# Substitutions in a minibinder against the repressor NsrR

The site considered here on NsrR, a helix-turn-helix transcriptional repressor from Pseudomonadota, poses a mixed chemical problem. Aliphatic side chains on its helices lie among lysines and polar residues, next to a glycine-rich loop that offers mostly backbone. A binder has to cover the nonpolar surface without leaving the polar groups around it buried and unpaired.

Target sequence: MQLTSFTDYGLRSLIYLASKQGEICSIKEIAEYYNISLNHLVKVIHKLAQLGYISSSKGKGGGIRLASPPSSIKLGDIIEKLEPNMDIVECFNKDTNRCRITNSCQFKHFIKEASNAFIKTLNNYTLEDAINNKLI

Starting binder, 70 residues: GPNFDYEEIAEEVEKSEDEEAVLKKYYFKLKTEKDKDEFIERMVEVLEKYGMDRPMIFLYYLREEDLRNQ

The two are predicted to dock like this:
């Protein structure tokens, strides 16, 4: 299982901004820090702003900053909002067990439970917890 | 490509209360997709230089929306 690069870059951007303790940062400095293309990162930042995680300021040097305290932002919520689909096996094995029987419905149910547990586990931690490591 | 003074456009954006309207004004004067792509590239370069992230984010969004509506 692997998160999309979109979600990965979104999480990295929020960790970076949280580590700056609400200071204004540029998208360029984040792109350089992680070696991410500016074009790709801007799309991620746009989504994060749309979701209310990031605010931007007008003018030269306006930049971006985290819109809420890191302690109020749960890691599982970030992933759930950025990932387009949490179905781990949707394309791989959806039809393996067939088709019109209760057993295929049961398998999807088990996978849904596992996906929910993944998010629930990550929601025990906040963005503040993630920045306790200086090596991010 | 378009023969704009991109530094002057950036100043106009900075002074405006409606950054998006200023950028749309120049962007929609352009007739070809090639000129629009060049505008985005050159304008983003100047906006990035000055750390004007908010209008830079909008320009990428504007180009994507324009392409989607074609």
């Amino acid at each position: 299982m692997q998160l999309t690069s979109f979600t990965d870059y979104g999480l990295r951007s929020l960790i970076y901004l949280a580590s700056k303790q609400g200071e204004i940062c540029s998208i360029k400095e984040i792109a350089e820090y992680y070696n991410i293309s500016l074009n790709h990162l801007v799309k991620v930042i746009h989504k994060l702003a749309q979701l209310g995680y990031i605010s931007s300021s007008k003018g030269k040097g306006g930049g971006i900053r985290l819109a809420s305290p890191p302690s109020s932002i749960k890691l599982g919520d970030i992933i759930e909002k950025l990932e387009p689909n949490m179905d781990i096996v949707e394309c791989f094995n959806k039809d393996t067990n067939r088709c019109r029987i209760t057993n295929s419905c049961q398998f999807k149910h088990f996978i849904k439970e596992a996906s929910n547990a993944f998010i629930k586990t990550l929601n025990n931690y906040t963005l503040e917890d993630a920045i306790n490591n200086k090596l991010i | 490509g378009p023969n704009f003074d991109y530094e002057e456009i950036a100043e106009e954006v900075e002074k405006s209360e409606d950054e998006e309207a200023v950028l749309k004004k120049y962007y929609f004067k352009l007739k070809t997709e090639k000129d629009k792509d060049e505008f985005i590239e050159r304008m983003v370069e100047v906006l990035e230089k000055y750390g004007m992230d908010r209008p830079m984010i909008f320009l990428y969004y504007l180009r994507e929306e324009d392409l989607r509506n074609q």

In the starting model, binder helix 4 lies across target I27, L38, V42 and H46, while the loop before it forms backbone hydrogen bonds with target G61 and G62. All structures and outcomes here are computed predictions, plausible but untested by experiment. Each design is built on and compared with the current lead, initially the starting binder.

## 1. E19F

E19F, in binder helix 2, is strongly disfavored by the calculation. E19 lies against target K58, whereas the phenylalanine design cannot be placed reliably on the target. Losing a negative charge beside a lysine-bearing loop may be responsible. The starting binder remains the lead.

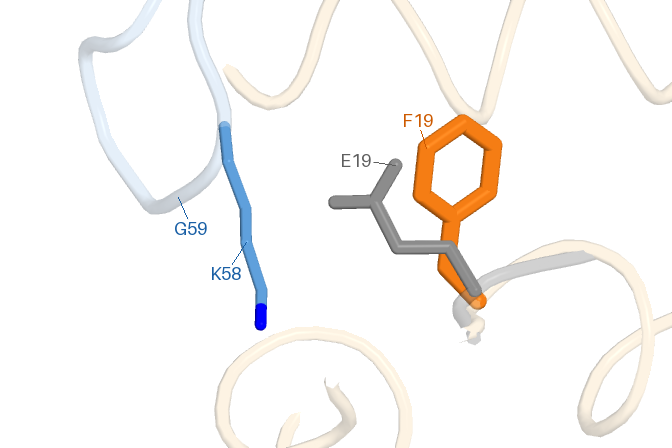
E19F overlaid on the earlier pose near target K58 and G59, with the old side chain gray, the new one orange and target residues blue. Each close-up shows one of several predicted models, with close polar atoms joined by dashes; a bond that most other predictions lack is treated as absent in the text.

## 2. D53S+Y60Q

The helix 4 pair D53S+Y60Q is predicted to bind much more weakly and is dropped. In the lead, D53 hydrogen-bonds to the backbone of target I27 and touches G63, while Y60 covers target N39 and V42. The new design has no dependable binding geometry, and the effects of the two substitutions cannot be separated.

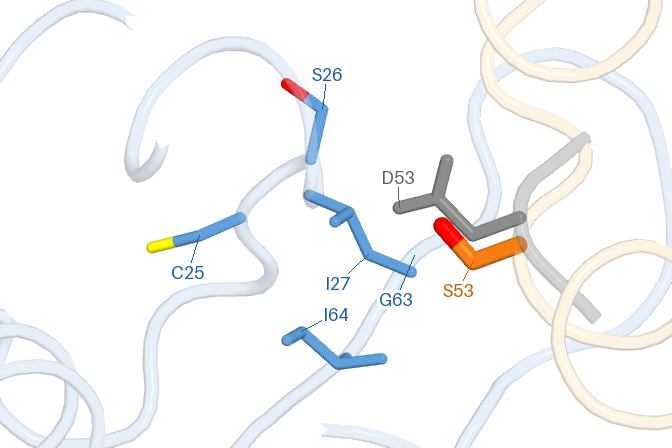
D53S with target S26, I27, G63 and I64.

## 3. Y60L

Y60L leaves predicted binding about the same and is not retained. Leucine keeps the contact with target V42 but gives up N39, suggesting that a nonpolar group against V42 suffices in this background. Glutamine need not behave alike, so design 2 remains unresolved.

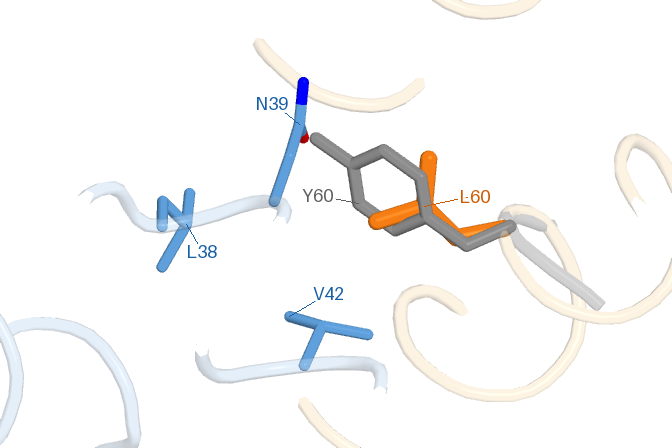
Y60L beside target L38, N39 and V42.

## 4. M52L+D53F

M52L+D53F is computed to be highly unfavorable, and the lead stands. Binder M52, in the loop before helix 4, originally rests against target K60, but no credible complex emerges after the change. Phenylalanine cannot reproduce the hydrogen bond from D53 to the target I27 backbone, a plausible cost, although M52L may contribute.

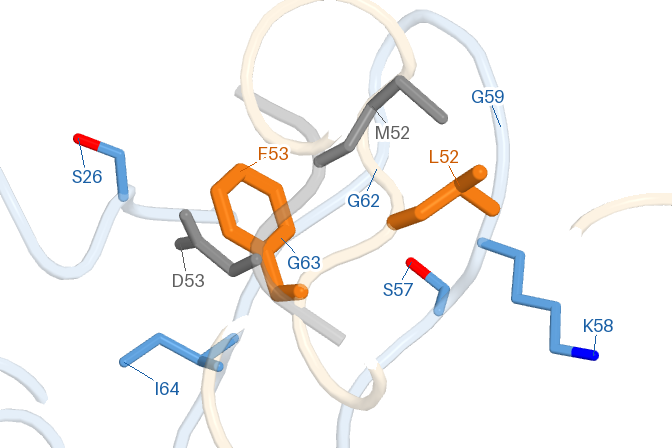
M52L+D53F among target S26, S57, K58, G62 and G63.

## 5. R54Y+I57W

With R54Y+I57W in helix 4, the binder is predicted to bind far more weakly, and the pair is set aside. In the lead, R54 lies along target S56 and K58, and I57 sits among target I27, V42 and H46. The new placement is too uncertain to show whether either ring is accommodated.

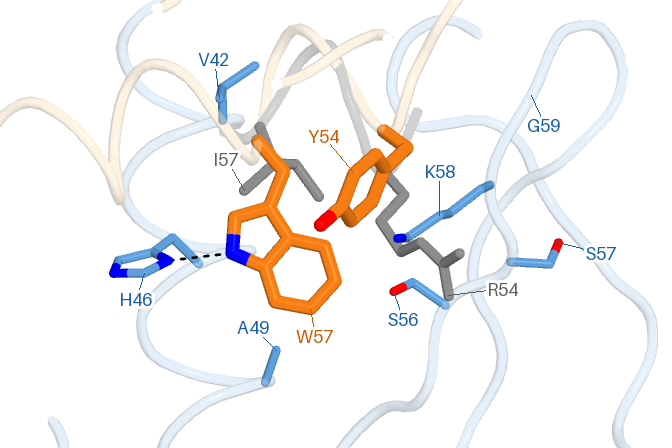
R54Y+I57W with target V42, H46, S56 and K58.

## 6. R54Y

R54Y alone is predicted to bind far more tightly and becomes the current lead. Tyrosine keeps the contact with target K58 and loses S56; removing a positive charge beside that lysine may relieve repulsion. On binder helix 3, E41 gains a backbone hydrogen bond with target N39 and V44 reaches target L38. Binder S16 and E19 lose their contacts with target K58, and binder Y50 no longer leans on target K60. The comparison implicates I57W in design 5, probably through excess bulk.

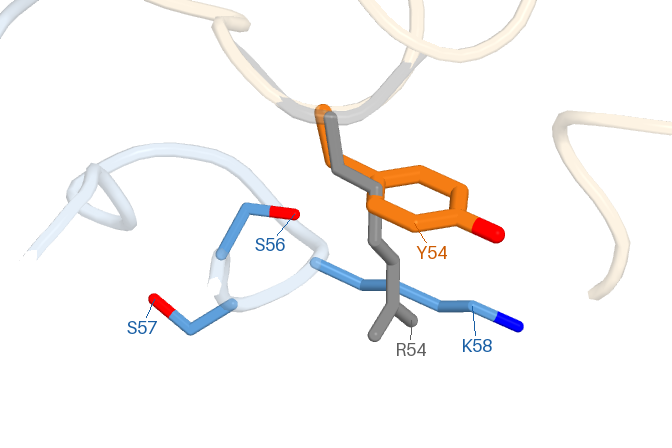
R54Y alongside target S56, S57 and K58.

## 7. Y60K+E64D

The calculation strongly disfavors Y60K+E64D, in helix 4, and neither substitution is kept. In the current lead, Y60 hydrogen-bonds to target N39 and covers V42, K43 and H46, while E64 hydrogen-bonds to target H46 and Q50. The new design has no well-defined pose. Lysine may be repelled by target K43, and aspartate may fall short of its partners.

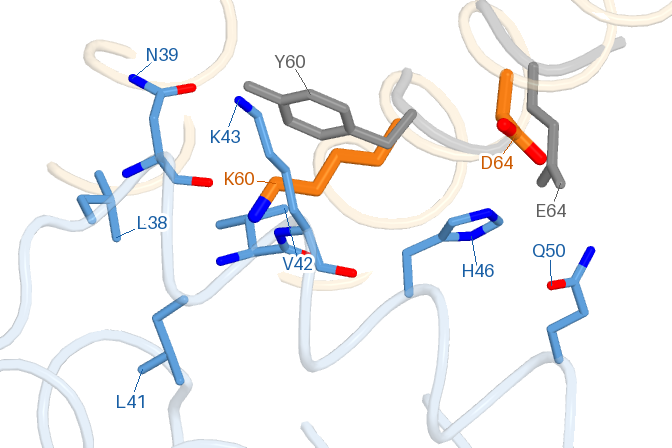
Y60K+E64D overlaid on the earlier pose, with target N39, V42, K43, H46 and Q50.

## 8. Y61K

Y61K, in helix 4, is computed to be favorable and is carried forward. Lysine lies against target H46 just as tyrosine does, and binder Y54 gains a contact with target S56. These small differences do not clearly explain the improvement.

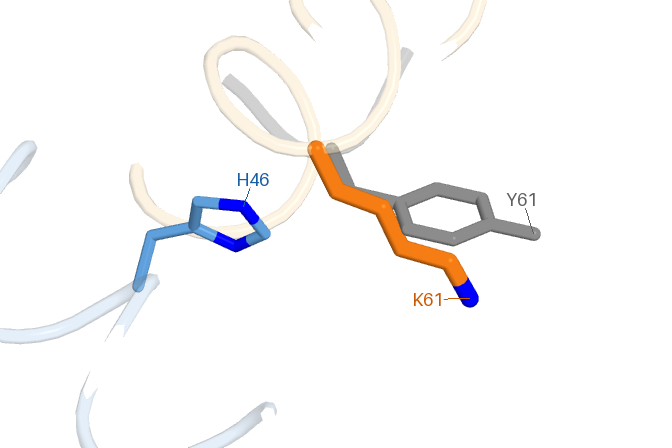
Y61K next to target H46.

## 9. E48A+K49E

The helix 3 pair E48A+K49E is favored by the calculation and joins the lead. The salt bridge to target K28 moves from binder position 48 to position 49, which previously has no steady contact. A48 still touches target K28 but leaves L38. Elsewhere, binder E19, Y54 and M56 gain contacts with target K58, S57 and L38, respectively. A better-placed carboxylate and the removal of a positive charge may both help, but neither substitution is tested alone.

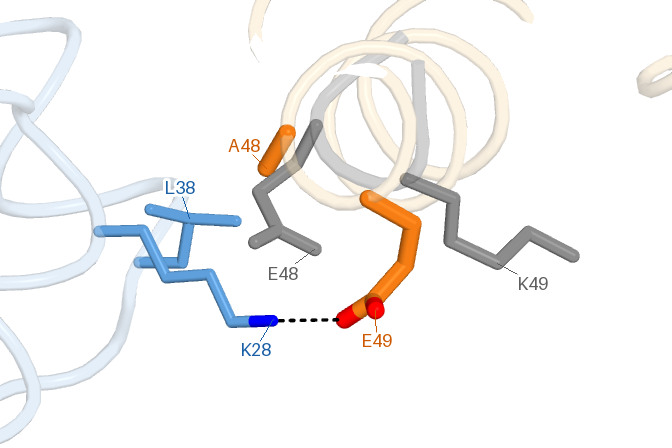
E48A+K49E facing target K28 and L38.

## 10. E41S

E41S, in helix 3, is computed to be neutral, so the lead keeps glutamate. The backbone hydrogen bond with target N39 persists, and serine exchanges packing against that residue for a further hydrogen bond. The negative charge appears dispensable here.

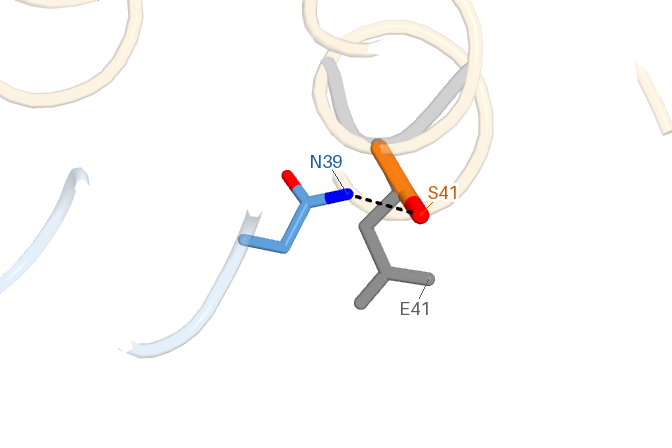
E41S beside target N39.

## 11. E19M+Y54P

E19M+Y54P is predicted to bind much more weakly and is discarded. In the lead, E19 touches target K58 and hydrogen-bonds to the G59 backbone, while Y54 spans target S56, S57 and K58. No trustworthy pose results. Methionine lacks the carboxylate and proline may distort helix 4, so either could account for the loss.

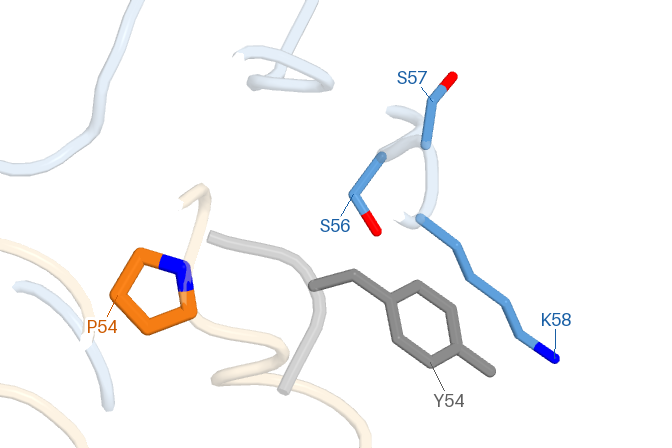
Y54P overlaid on the earlier pose, with target S56, S57 and K58.

## 12. Y54M+E64N

Y54M+E64N is disfavored by the calculation, leaving the lead unchanged. Methionine reaches the same target residues as tyrosine, but N64 only grazes target H46, without the glutamate's hydrogen bonds to H46 and Q50. Binder E19 also loses target K58 and G59, and binder G51 loses its backbone bond to target G61. The lost polar contacts are a likely cause, though the penalty cannot be assigned to one substitution.

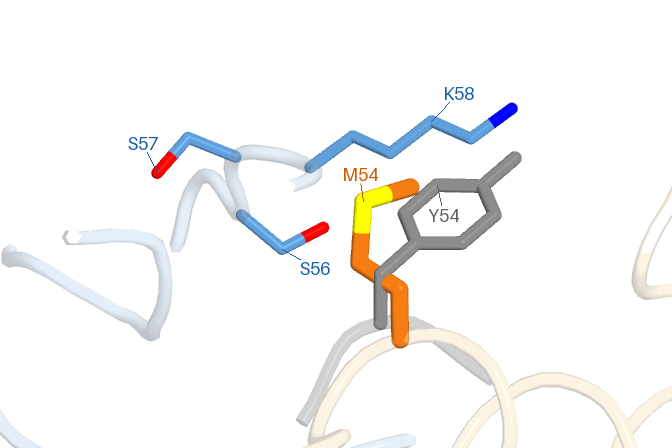
Y54M along target S56, S57 and K58.

## 13. M56W+E64L

The helix 4 combination M56W+E64L is computed to be very unfavorable and is not adopted. Tryptophan retains target I27 and V42 and trades L38 for I45 and H46, while L64 merely brushes target H46 and Q50. Helix 3 gains some contacts, but binder E14 loses its salt bridge to target K60, E19 its contact with target K58, and E41 its backbone bond to target N39. The added packing apparently cannot offset the lost polar interactions.

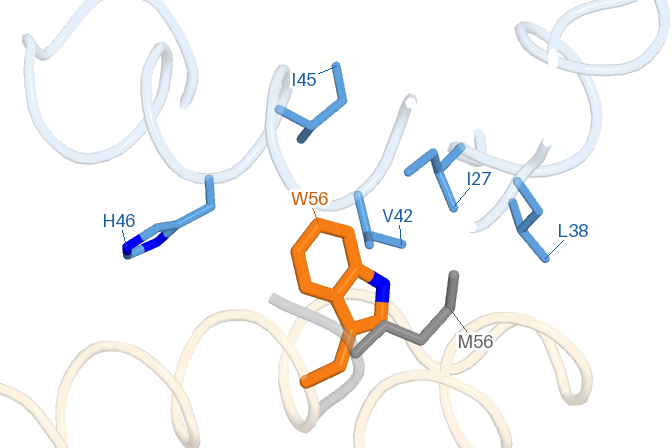
M56W among target I27, L38, V42, I45 and H46.

## 14. I57Q

I57Q is predicted to bind more weakly, so isoleucine stays. Glutamine still touches target I27 and I45 and adds a hydrogen bond to S56, but loses H46. Binder Y54 separates from target S56 and S57, and binder E19 from target K58. The new bond probably does not repay the cost of removing an amide from water into largely nonpolar surroundings.

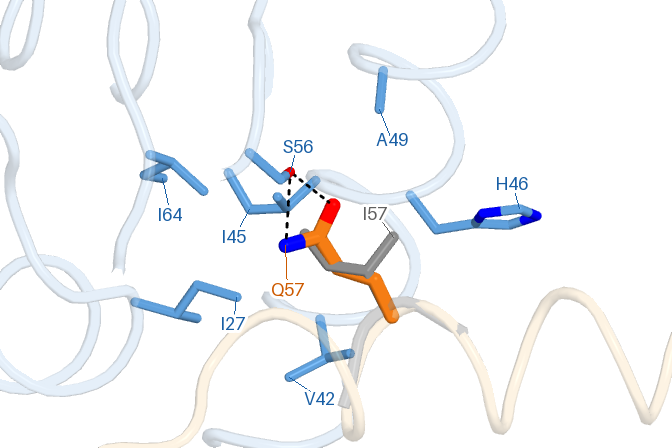
I57Q with target I27, I45, H46 and S56.

## 15. E41K

The charge reversal E41K makes no appreciable difference to predicted binding and is not kept. Lysine preserves both the backbone hydrogen bond and the packing with target N39. Together with E41S, this suggests that the main chain matters more than the side chain at this position.

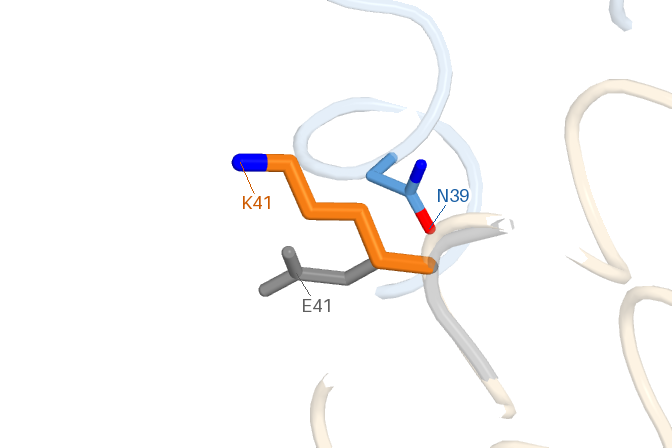
E41K beside target N39.

## 16. K61Y

The reversion K61Y is neither favored nor disfavored by the calculation, and the lead retains lysine. Both residues contact target H46. The advantage of lysine in design 8 is thus not evident after E48A+K49E, and the contacts do not reveal why.

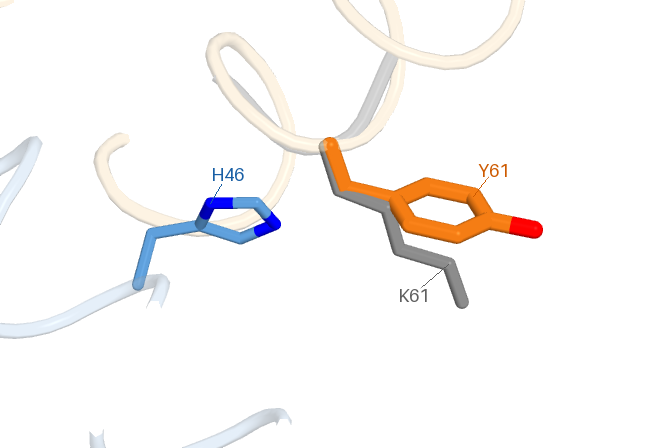
K61Y next to target H46.

## 17. E64P

E64P is computed to be unfavorable and is left out. Glutamate hydrogen-bonds to target H46 and Q50, whereas proline makes no lasting contact. The result fits a role for those bonds, as do the paired designs that alter this position, although proline may also destabilize helix 4.

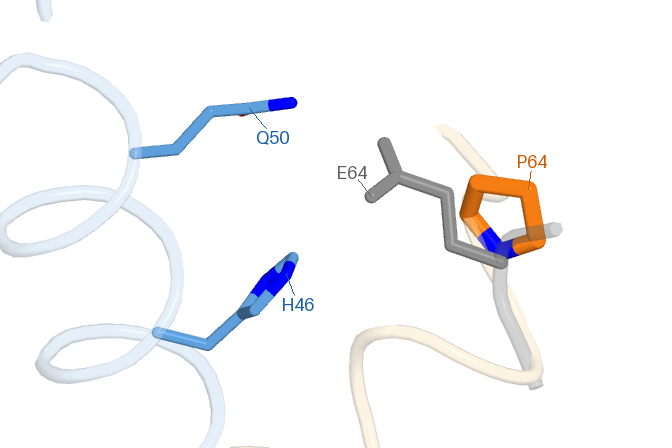
E64P opposite target H46 and Q50.

## 18. D53E

D53E is predicted to bind about as tightly as the current lead, which keeps aspartate. Glutamate maintains the hydrogen bond to the target I27 backbone and the contacts with S26, I27 and G63, and also reaches I64. Binder E14 meanwhile loses its salt bridge to target K60. The position seems to tolerate extra length when the carboxylate is preserved.

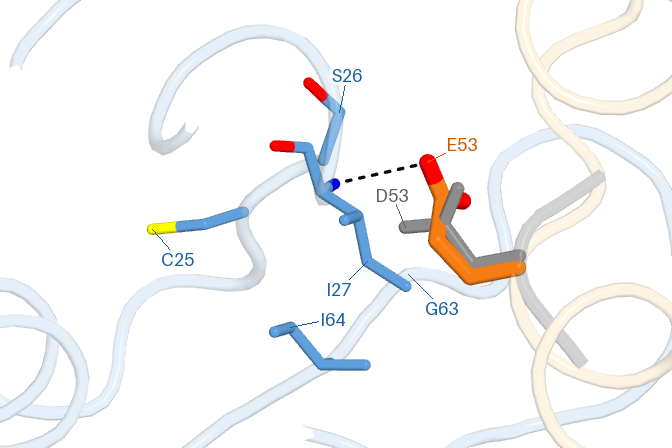
D53E with target S26, I27, G63 and I64.

## The resulting binder and the preferences of the site

The best design overall is design 9, which carries E48A+K49E+R54Y+Y61K and is predicted to bind far more tightly than the starting binder, with a confidently modelled interface.

Final sequence: GPNFDYEEIAEEVEKSEDEEAVLKKYYFKLKTEKDKDEFIERMVEVLAEYGMDYPMIFLYKLREEDLRNQ

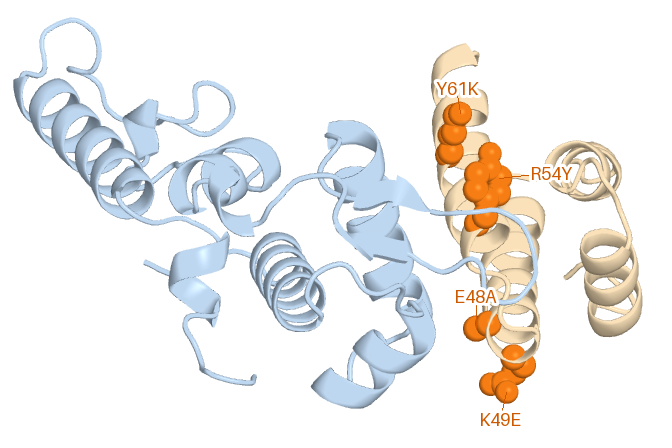
The final complex, with the target pale blue, the binder pale orange and side chains that differ from the start as orange spheres.

The predictions favor an interface centered on binder helix 4, with medium-sized nonpolar residues, M56 and I57, against target I27, L38, V42 and I45. Binder Y60 extends this cover, although leucine serves equally well in the starting background. At binder position 54, beside target K58, tyrosine in place of arginine gives the largest computed gain.

Around this core, the favored designs keep a carboxylate at binder position 53 for the target I27 backbone, glutamate at 64 for target H46 and Q50, and alanine at 48 with glutamate at 49 for target K28. Backbone hydrogen bonds join binder G51 to target G61 and binder position 41 to target N39. Position 41 accepts glutamate, serine or lysine, and position 61 accepts lysine or tyrosine in the final background.

The calculation argues against tryptophan or glutamine at binder position 57, phenylalanine at 19 and proline at 64. Designs that remove the carboxylate at 53, enlarge 56, or place proline at 54 or lysine at 60 also fare poorly, though that evidence comes only from paired substitutions.